Scientist: The target is an NTF2 fold domain-containing protein from Gammaproteobacteria: MEKIYESRIVDEFEGWDGDKTYELDNGSIWKLVSYKYQYRYKYRPKAVIYRNNGSYYLEVEGMGEALRVYRL

The starting antibody Fv, with heavy (HC) and light (LC) chains each numbered sequentially, is: VH: EVQLVQSGAEVKKPGSSVKVSCKASGGTFSKQAISWVRQAPGQGLEWMGGIIPRLGETNYAQKFQGRVTITADESTSTAYMELSSLRSEDTAVYYCARGDRGSIAGLDSWGQGTLVTVSS VL: NFMLTQPHSVSESPGKTVTISCTRSSGDTDIFAVYWYQQRPGSAPTTVIYRTNERPSGVPDRFSGSIDSSSNSASLTISGLKTEDEADYYCQSVDSDSTKRVFGGGTKLTVL

Here is the predicted structure of the unmutated complex.
Amino acid sequence: MEKIYESRIVDEFEGWDGDKTYELDNGSIWKLVSYKYQYRYKYRPKAVIYRNNGSYYLEVEGMGEALRVYRL
Amino acid sequence: EVQLVQSGAEVKKPGSSVKVSCKASGGTFSKQAISWVRQAPGQGLEWMGGIIPRLGETNYAQKFQGRVTITADESTSTAYMELSSLRSEDTAVYYCARGDRGSIAGLDSWGQGTLVTVSS
Amino acid sequence: NFMLTQPHSVSESPGKTVTISCTRSSGDTDIFAVYWYQQRPGSAPTTVIYRTNERPSGVPDRFSGSIDSSSNSASLTISGLKTEDEADYYCQSVDSDSTKRVFGGGTKLTVL
């Protein structure tokens, strides 16, 4: 996987929710490809976007494995 | 509405230090990102560094690494920038500014500026 | 590192439209969120465009921002120019790891 962006989530992160969007400090906005729900509160957690074979993945500090996302 | 009020102008000698304050009013100070930007006479804007008080995190431009210290005091809602080993080329107006939505993507409020003059 | 390149100066007559460009030198073909600041002589900067194309409260709707991904550039457009618009204009964005703010060199707008 190639690291493309290394940033932070803007303001509050309330965990994974397939209905939510995730805005990074660099102004990019991402949404989960698949539904997942996992509540976890973090303030401005570190976030990394990876690219692999034309797909994008979002990793959030303390949330485990990066999840597949698409850019809005 | 957030307002940023900075300390007054200073005249300094080469080799000394200056500490500029930036008092924020309005909003929740701990969630803000405060940046310091300077402007030498007739020149453009130059980012120096910033702080996110709630995280205790600071970031400095490489040019100023080792000479600048940015701190915050949540009890007084005040950020500080201290620049050491002053040289004549450090003569500039120093601005504090608040990050848009507590992020570092951009700035949404600016202090009035503090002129620091370094002369022998 | 990347740079943001602006024209050094632009001029136009009152009532006309001007566009100030801001070109990113390297990195992703999409530019990150771009902010625009206005600085009148002797004054602190003020923000005239948030997040590429949003206006703060109190900024006239004749100010607008846009992006052209094909040229990796952003633009500030000011229509219906007024003499009060005469100022320096700076674009600003962040680096790919979001730790640094990078300013363009600034553009002096003269309203003739």

Colleague: Every structure and binding outcome here is computed, not measured.

Scientist: Is binding preserved, improved or reduced following HC p.Arg54Val/LC p.Ser98His?

Colleague: Reduced, by prediction. HC Arg54 originally hydrogen-bonds to target Tyr41 and rests against Tyr43, while LC Ser98 hydrogen-bonds to target Ser7. The variant cannot be placed reliably, so its new contacts are unknown.

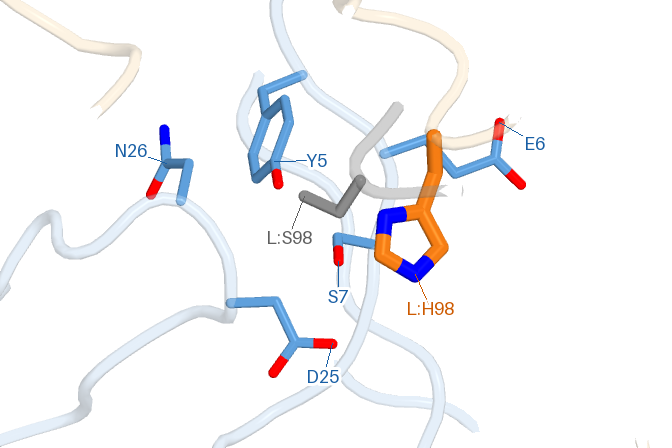
LC p.Ser98His near target Glu6 and Ser7, with the old side chain gray, the new one orange and target residues blue. Here and below, any dashes link polar atoms that lie close in one sampled model; only those that persist from model to model count as bonds in the text.

Scientist: HC p.Ser103Asp/LC p.Ser98His would impair recognition. True?

Colleague: True, predicted recognition suffers badly. HC Ser103 lightly brushes target Val10, Asp25 and Arg44. No dependable pose emerges, but aspartate might repel target Asp25, adding to any cost of replacing LC Ser98.

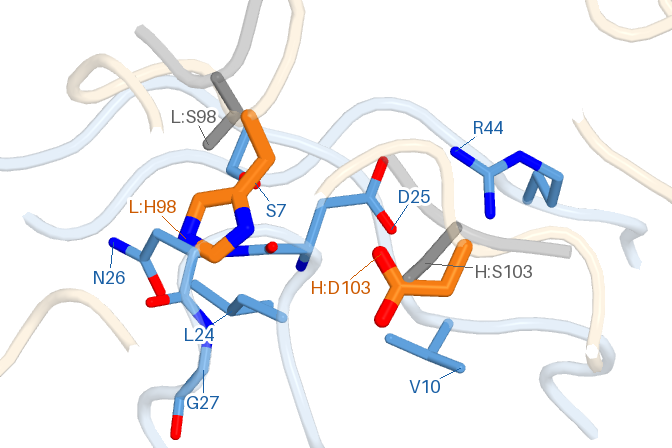
HC p.Ser103Asp/LC p.Ser98His overlaid on the parent pose, near target Ser7, Val10 and Asp25.

Scientist: Would HC p.Lys31Met/HC p.Ser103Gln outcompete the parent sequence?

Colleague: No, it is expected to lose. HC Lys31 forms a salt bridge with target Glu12 and contacts Tyr43. Methionine cannot keep that charge pair, and glutamine may crowd the serine's site, though the new geometry is uncertain.

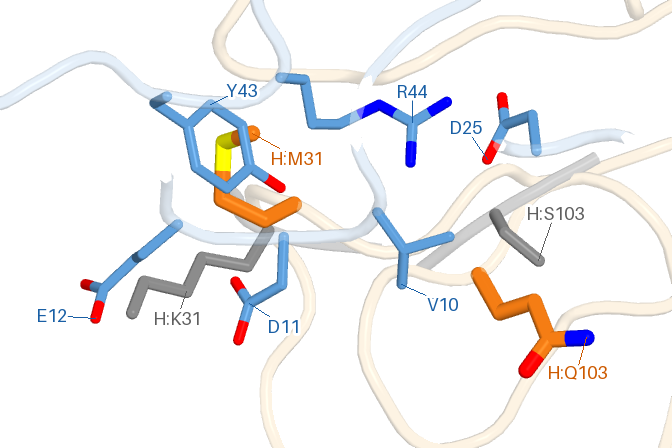
HC p.Lys31Met/HC p.Ser103Gln overlaid on the parent pose, near target Glu12, Asp25 and Tyr43.

Scientist: Does HC p.Ser103Asp/LC p.Phe32Glu leave affinity intact?

Colleague: No, predicted affinity drops sharply. LC Phe32 lies against target Tyr5 and Asn26. Removing its ring and adding two negative charges around an acidic target loop could both hurt, but there is no trustworthy pose to check.

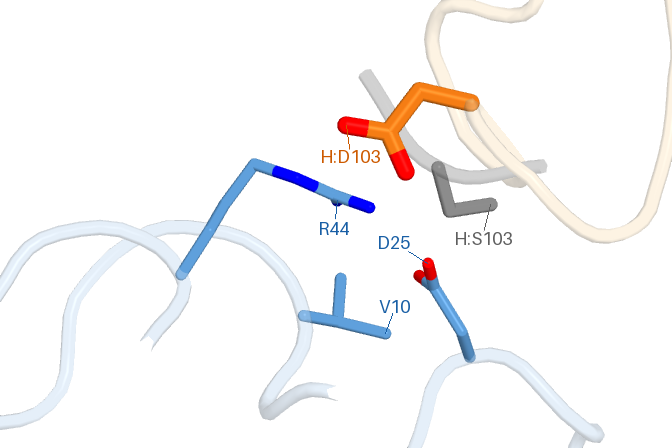
HC p.Ser103Asp overlaid on the parent pose, near target Val10, Asp25 and Arg44.

Scientist: What is the expected outcome of HC p.Arg54Gly/HC p.Leu55Gly?

Colleague: Likely comparable to the parent sequence, which stays. The glycines give up contacts with target Tyr41, Tyr43 and Arg44, so these seem dispensable. The first trial's loss may therefore stem from LC His98 or from the valine itself.

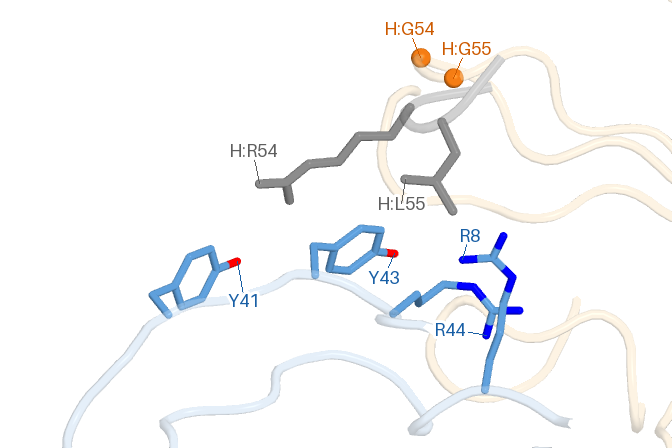
HC p.Arg54Gly/HC p.Leu55Gly near target Tyr41, Tyr43 and Arg44.

Scientist: What verdict would you give HC p.Ser103Asn/LC p.Phe32Ser?

Colleague: Unfavourable; modelled binding goes down. No charge is added this time, so lost aromatic packing against target Tyr5 or extra bulk at HC position 103 may be responsible. The variant's placement is unresolved.

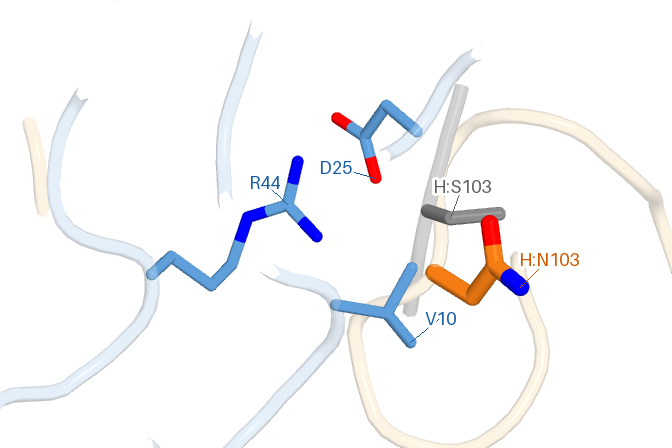
HC p.Ser103Asn near target Val10, Asp25 and Arg44.

Scientist: Is binding preserved, improved or reduced with HC p.Arg101Tyr/LC p.Ser98Ala?

Colleague: Reduced, in the prediction. Tyrosine cannot reproduce the salt bridge from HC Arg101 to target Glu23, and alanine lacks the hydroxyl that bonds to target Ser7. Either could matter, and the new contacts are uncertain.

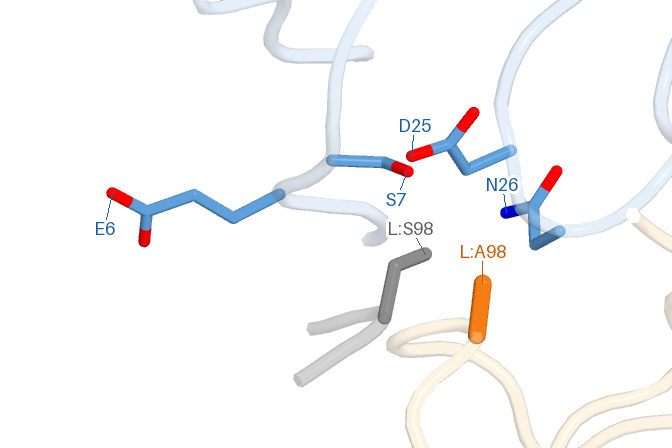
LC p.Ser98Ala near target Glu6 and Ser7.

Scientist: LC p.Ile31Leu/LC p.Ala33Val would impair recognition. True?

Colleague: Not true; predicted recognition improves, and both edits are kept. LC Ile31 has no lasting contact, whereas leucine nestles against target Ile4, Tyr5 and Trp30 and bonds through its backbone to Asn26. Valine trades alanine's backbone bond with target Asn26 for packing along Asn26, Gly27 and Ser28. LC Asp28 also gains a salt bridge to target Arg51, suggesting that the whole CDR-L1 loop fits better.

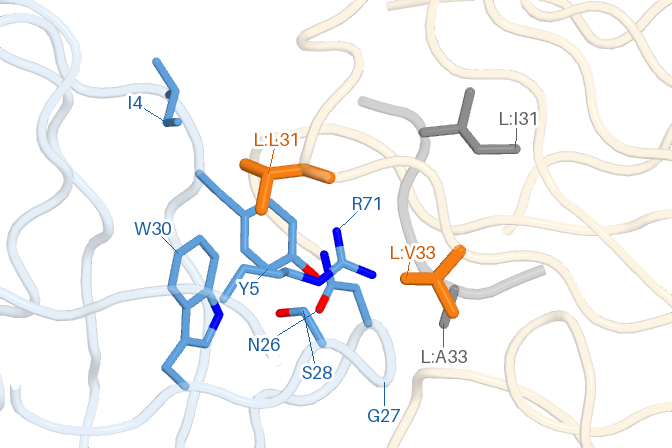
LC p.Ile31Leu/LC p.Ala33Val near target Ile4, Tyr5 and Gly27, with the old binder overlaid on the new pose.

Scientist: Would HC p.Gly102Asp/HC p.Ser103Asn/HC p.Ala105Arg/LC p.Val94Trp outcompete this parent sequence?

Colleague: No, it is predicted to lose heavily. HC Gly102 bonds through its backbone to target Arg44, while HC Ser103 and Ala105 sit against target Asp25. Four larger residues may overcrowd the interface, though no reliable pose confirms it.

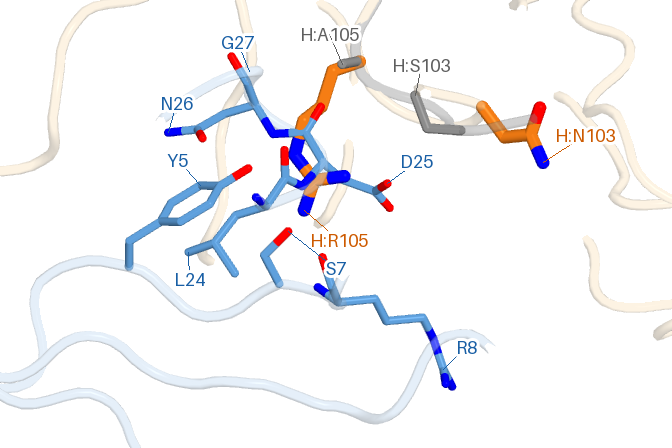
HC p.Ser103Asn/HC p.Ala105Arg overlaid on the parent pose, near target Asp25 and Asn26.

Scientist: Does HC p.Gly102Ser leave affinity unchanged?

Colleague: No, predicted affinity actually increases, and the edit is carried forward. Serine keeps the backbone bond to target Arg44 and adds hydrogen bonds to Asp11 and Arg44. This small polar bridge apparently outweighs losses elsewhere, including the salt bridge between HC Glu57 and target Arg8.

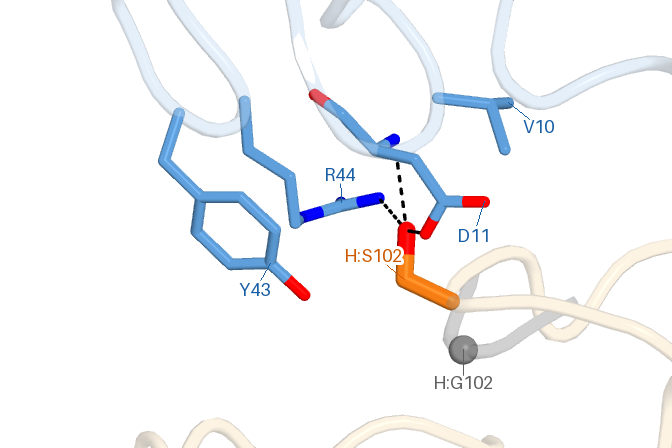
HC p.Gly102Ser near target Asp11 and Arg44.

Scientist: What do you expect from HC p.Lys31Ile/HC p.Ser103Tyr?

Colleague: Likely much weaker binding than the parent sequence. Isoleucine forfeits the salt bridge to target Glu12. HC Ser103 by now packs against target Val10 and bonds to the Asp25 backbone, whereas tyrosine only grazes both, so its bulk seems to buy nothing.

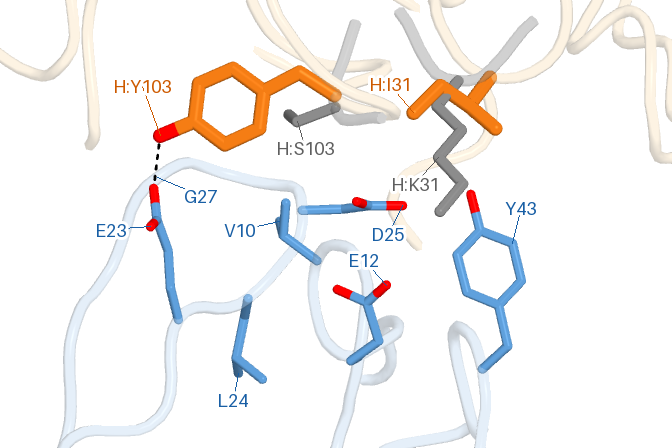
HC p.Lys31Ile/HC p.Ser103Tyr near target Val10, Glu12 and Asp25.

Scientist: Your verdict on HC p.Arg101Lys/LC p.Lys100Glu?

Colleague: Very favourable; computed binding rises greatly, and both edits stay. Lysine retains arginine's packing against target Val10 and Asp11 and its salt bridge to Glu23, but drops the one to Asp11. LC position 100 makes no steady contact either way. HC Arg54 regains contact with target Tyr43, yet such small changes don't explain so large a gain.

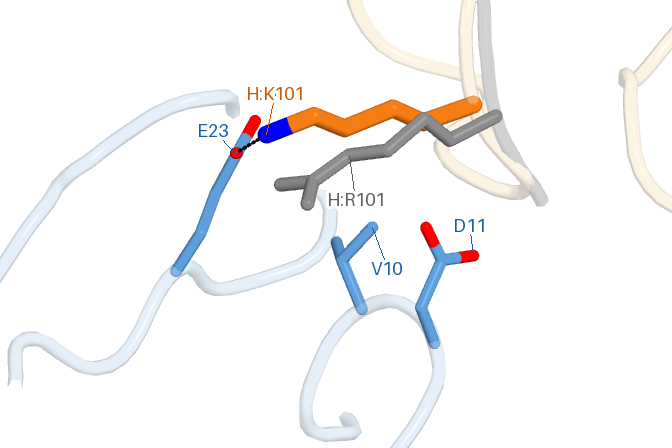
HC p.Arg101Lys near target Val10, Asp11 and Glu23.

Scientist: Is binding preserved, improved or reduced following HC p.Arg54Trp/HC p.Ala105Arg/LC p.Asp30Tyr/LC p.Leu31Ile?

Colleague: Reduced, as modelled. HC Arg105 gains a salt bridge to target Glu23, and LC Tyr30 swaps a hydrogen bond to target Tyr56 for broader packing. However, HC Lys31 loses its salt bridge to target Glu12, and HC Ser102 its backbone bond to target Asp11. The local gains may come at the expense of fit elsewhere.

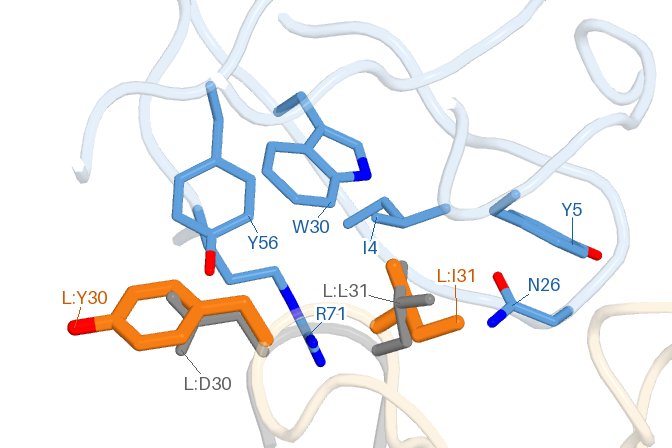
LC p.Asp30Tyr/LC p.Leu31Ile near target Trp30, Tyr56 and Arg71.

Scientist: HC p.Ile104Asn/LC p.Leu31Thr would impair recognition. True?

Colleague: True, and severely in the prediction. Threonine loses leucine's hold on target Ile4, Tyr5 and Asn26, and asparagine loses isoleucine's faint contact with target Asp25. The pose shifts and other HC contacts disappear, suggesting that at least one position needs a hydrophobic side chain.

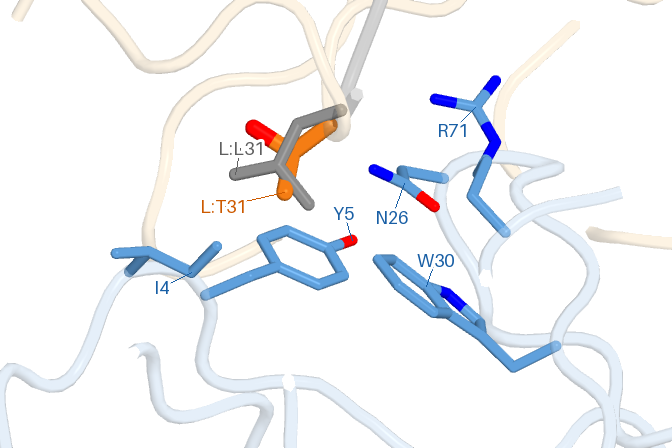
LC p.Leu31Thr near target Ile4, Tyr5 and Asn26.

Scientist: Would HC p.Leu107Phe outcompete the parent sequence?

Colleague: No, it is expected to lose by a wide margin. Neither residue steadily touches the target, so contacts offer no explanation. Perhaps the larger ring disturbs the packing that supports CDR-H3.

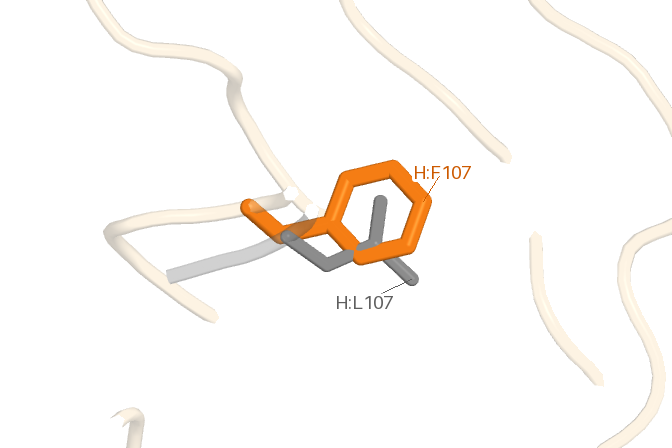
HC p.Leu107Phe, with no target residue close enough to draw.

Scientist: Does LC p.Val33Ala leave affinity intact?

Colleague: No, computed affinity falls steeply. Alanine recovers its backbone bond to target Asn26 but no longer reaches Ser28. LC Asp30 also lets go of target Tyr56, and LC Leu31 of target Tyr5. This lone reversion isolates valine's contribution, which may include positioning its neighbours.

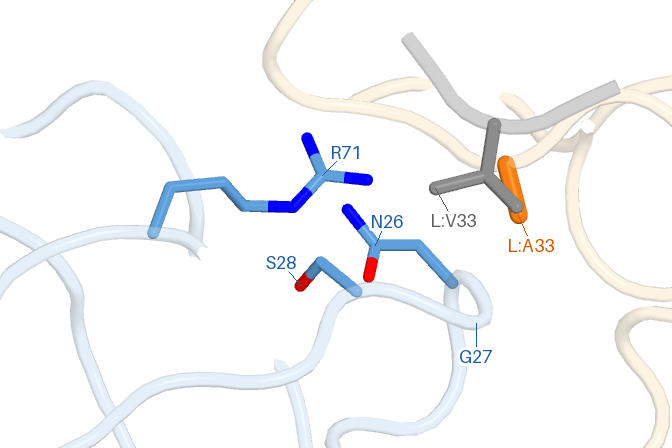
LC p.Val33Ala near target Asn26, Gly27 and Ser28.

Scientist: What is the expected outcome of HC p.Leu55Asp/HC p.Asp100Lys/HC p.Ile104Phe/LC p.Asp30Glu?

Colleague: Likely improved, and all four enter the parent sequence. HC Phe104 packs against target Asp25 and bonds to it through the backbone, where isoleucine hardly reaches. LC Glu30 loses a hydrogen bond to target Tyr56 but adds packing against Arg71. HC Asp55 loosens contact with target Tyr43, and HC position 100 remains without a steady partner. New salt bridges join HC Arg54 to target Glu12 and HC Glu57 to target Arg8 and Arg44, while HC Lys31 loses its own. No single edit can take the credit.

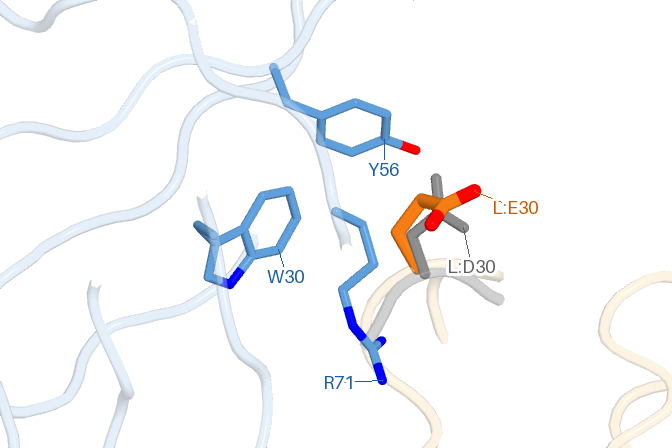
LC p.Asp30Glu near target Trp30, Tyr56 and Arg71.

Scientist: What verdict would you give HC p.Ala105Arg/LC p.Ser96Tyr?

Colleague: Strongly unfavourable; predicted binding plunges. Arginine forms salt bridges with target Glu23 and Asp25, and tyrosine exchanges serine's glancing contacts for packing against target Asn26. But HC Phe104 loses both interactions with target Asp25, so the added bulk may displace a better arrangement.

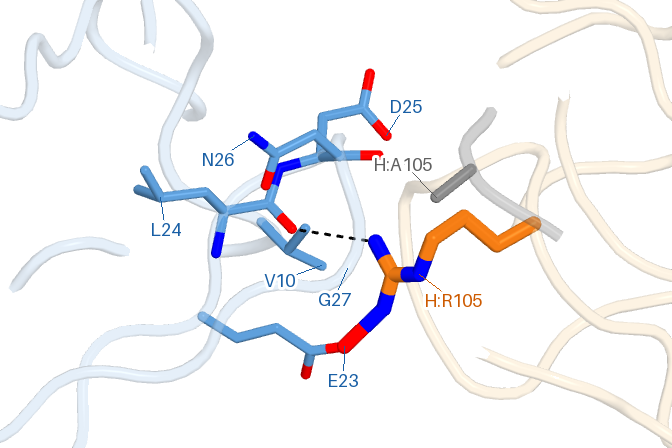
HC p.Ala105Arg near target Glu23, Asp25 and Asn26.

Scientist: Which design is best overall?

Colleague: The one carrying HC p.Leu55Asp/HC p.Asp100Lys/HC p.Arg101Lys/HC p.Gly102Ser/HC p.Ile104Phe and LC p.Asp30Glu/LC p.Ile31Leu/LC p.Ala33Val/LC p.Lys100Glu. It has a confidently modelled interface and is predicted to bind far better than the start.

Its sequence is: VH: EVQLVQSGAEVKKPGSSVKVSCKASGGTFSKQAISWVRQAPGQGLEWMGGIIPRDGETNYAQKFQGRVTITADESTSTAYMELSSLRSEDTAVYYCARGKKSSFAGLDSWGQGTLVTVSS VL: NFMLTQPHSVSESPGKTVTISCTRSSGDTELFVVYWYQQRPGSAPTTVIYRTNERPSGVPDRFSGSIDSSSNSASLTISGLKTEDEADYYCQSVDSDSTERVFGGGTKLTVL

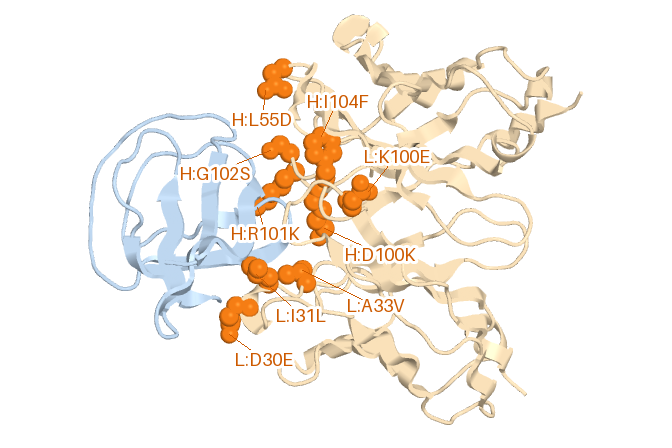
The final complex, with the target pale blue, the binder pale orange and side chains that differ from the start as orange spheres.

Scientist: What does this target want from a binder?

Colleague: The predictions favour hydrophobic packing from CDR-L1, with LC Leu31 against target Ile4 and Tyr5, and LC Val33 over target Gly27 and Ser28. Acidic residues at LC positions 28 and 30 sit beside target Arg51, Tyr56 and Arg71.

In CDR-H3, they favour a positive HC Lys101 facing target Glu23 and a small polar HC Ser102 linking target Asp11 and Arg44. HC Ser103, Phe104 and Ala105 then hydrogen-bond to target Asp25, with small residues flanking the aromatic one. Single edits support LC Val33, HC Ser102 and HC Leu107 most directly, whereas HC positions 54 and 55 appear more tolerant.

The predictions disfavour enlarging HC Ser103, placing arginine at HC position 105, making LC position 31 polar, or replacing LC Phe32 or Ser98, although those changes appear only alongside others. Extra salt bridges seem to help little when they cost the close fit of neighbouring residues.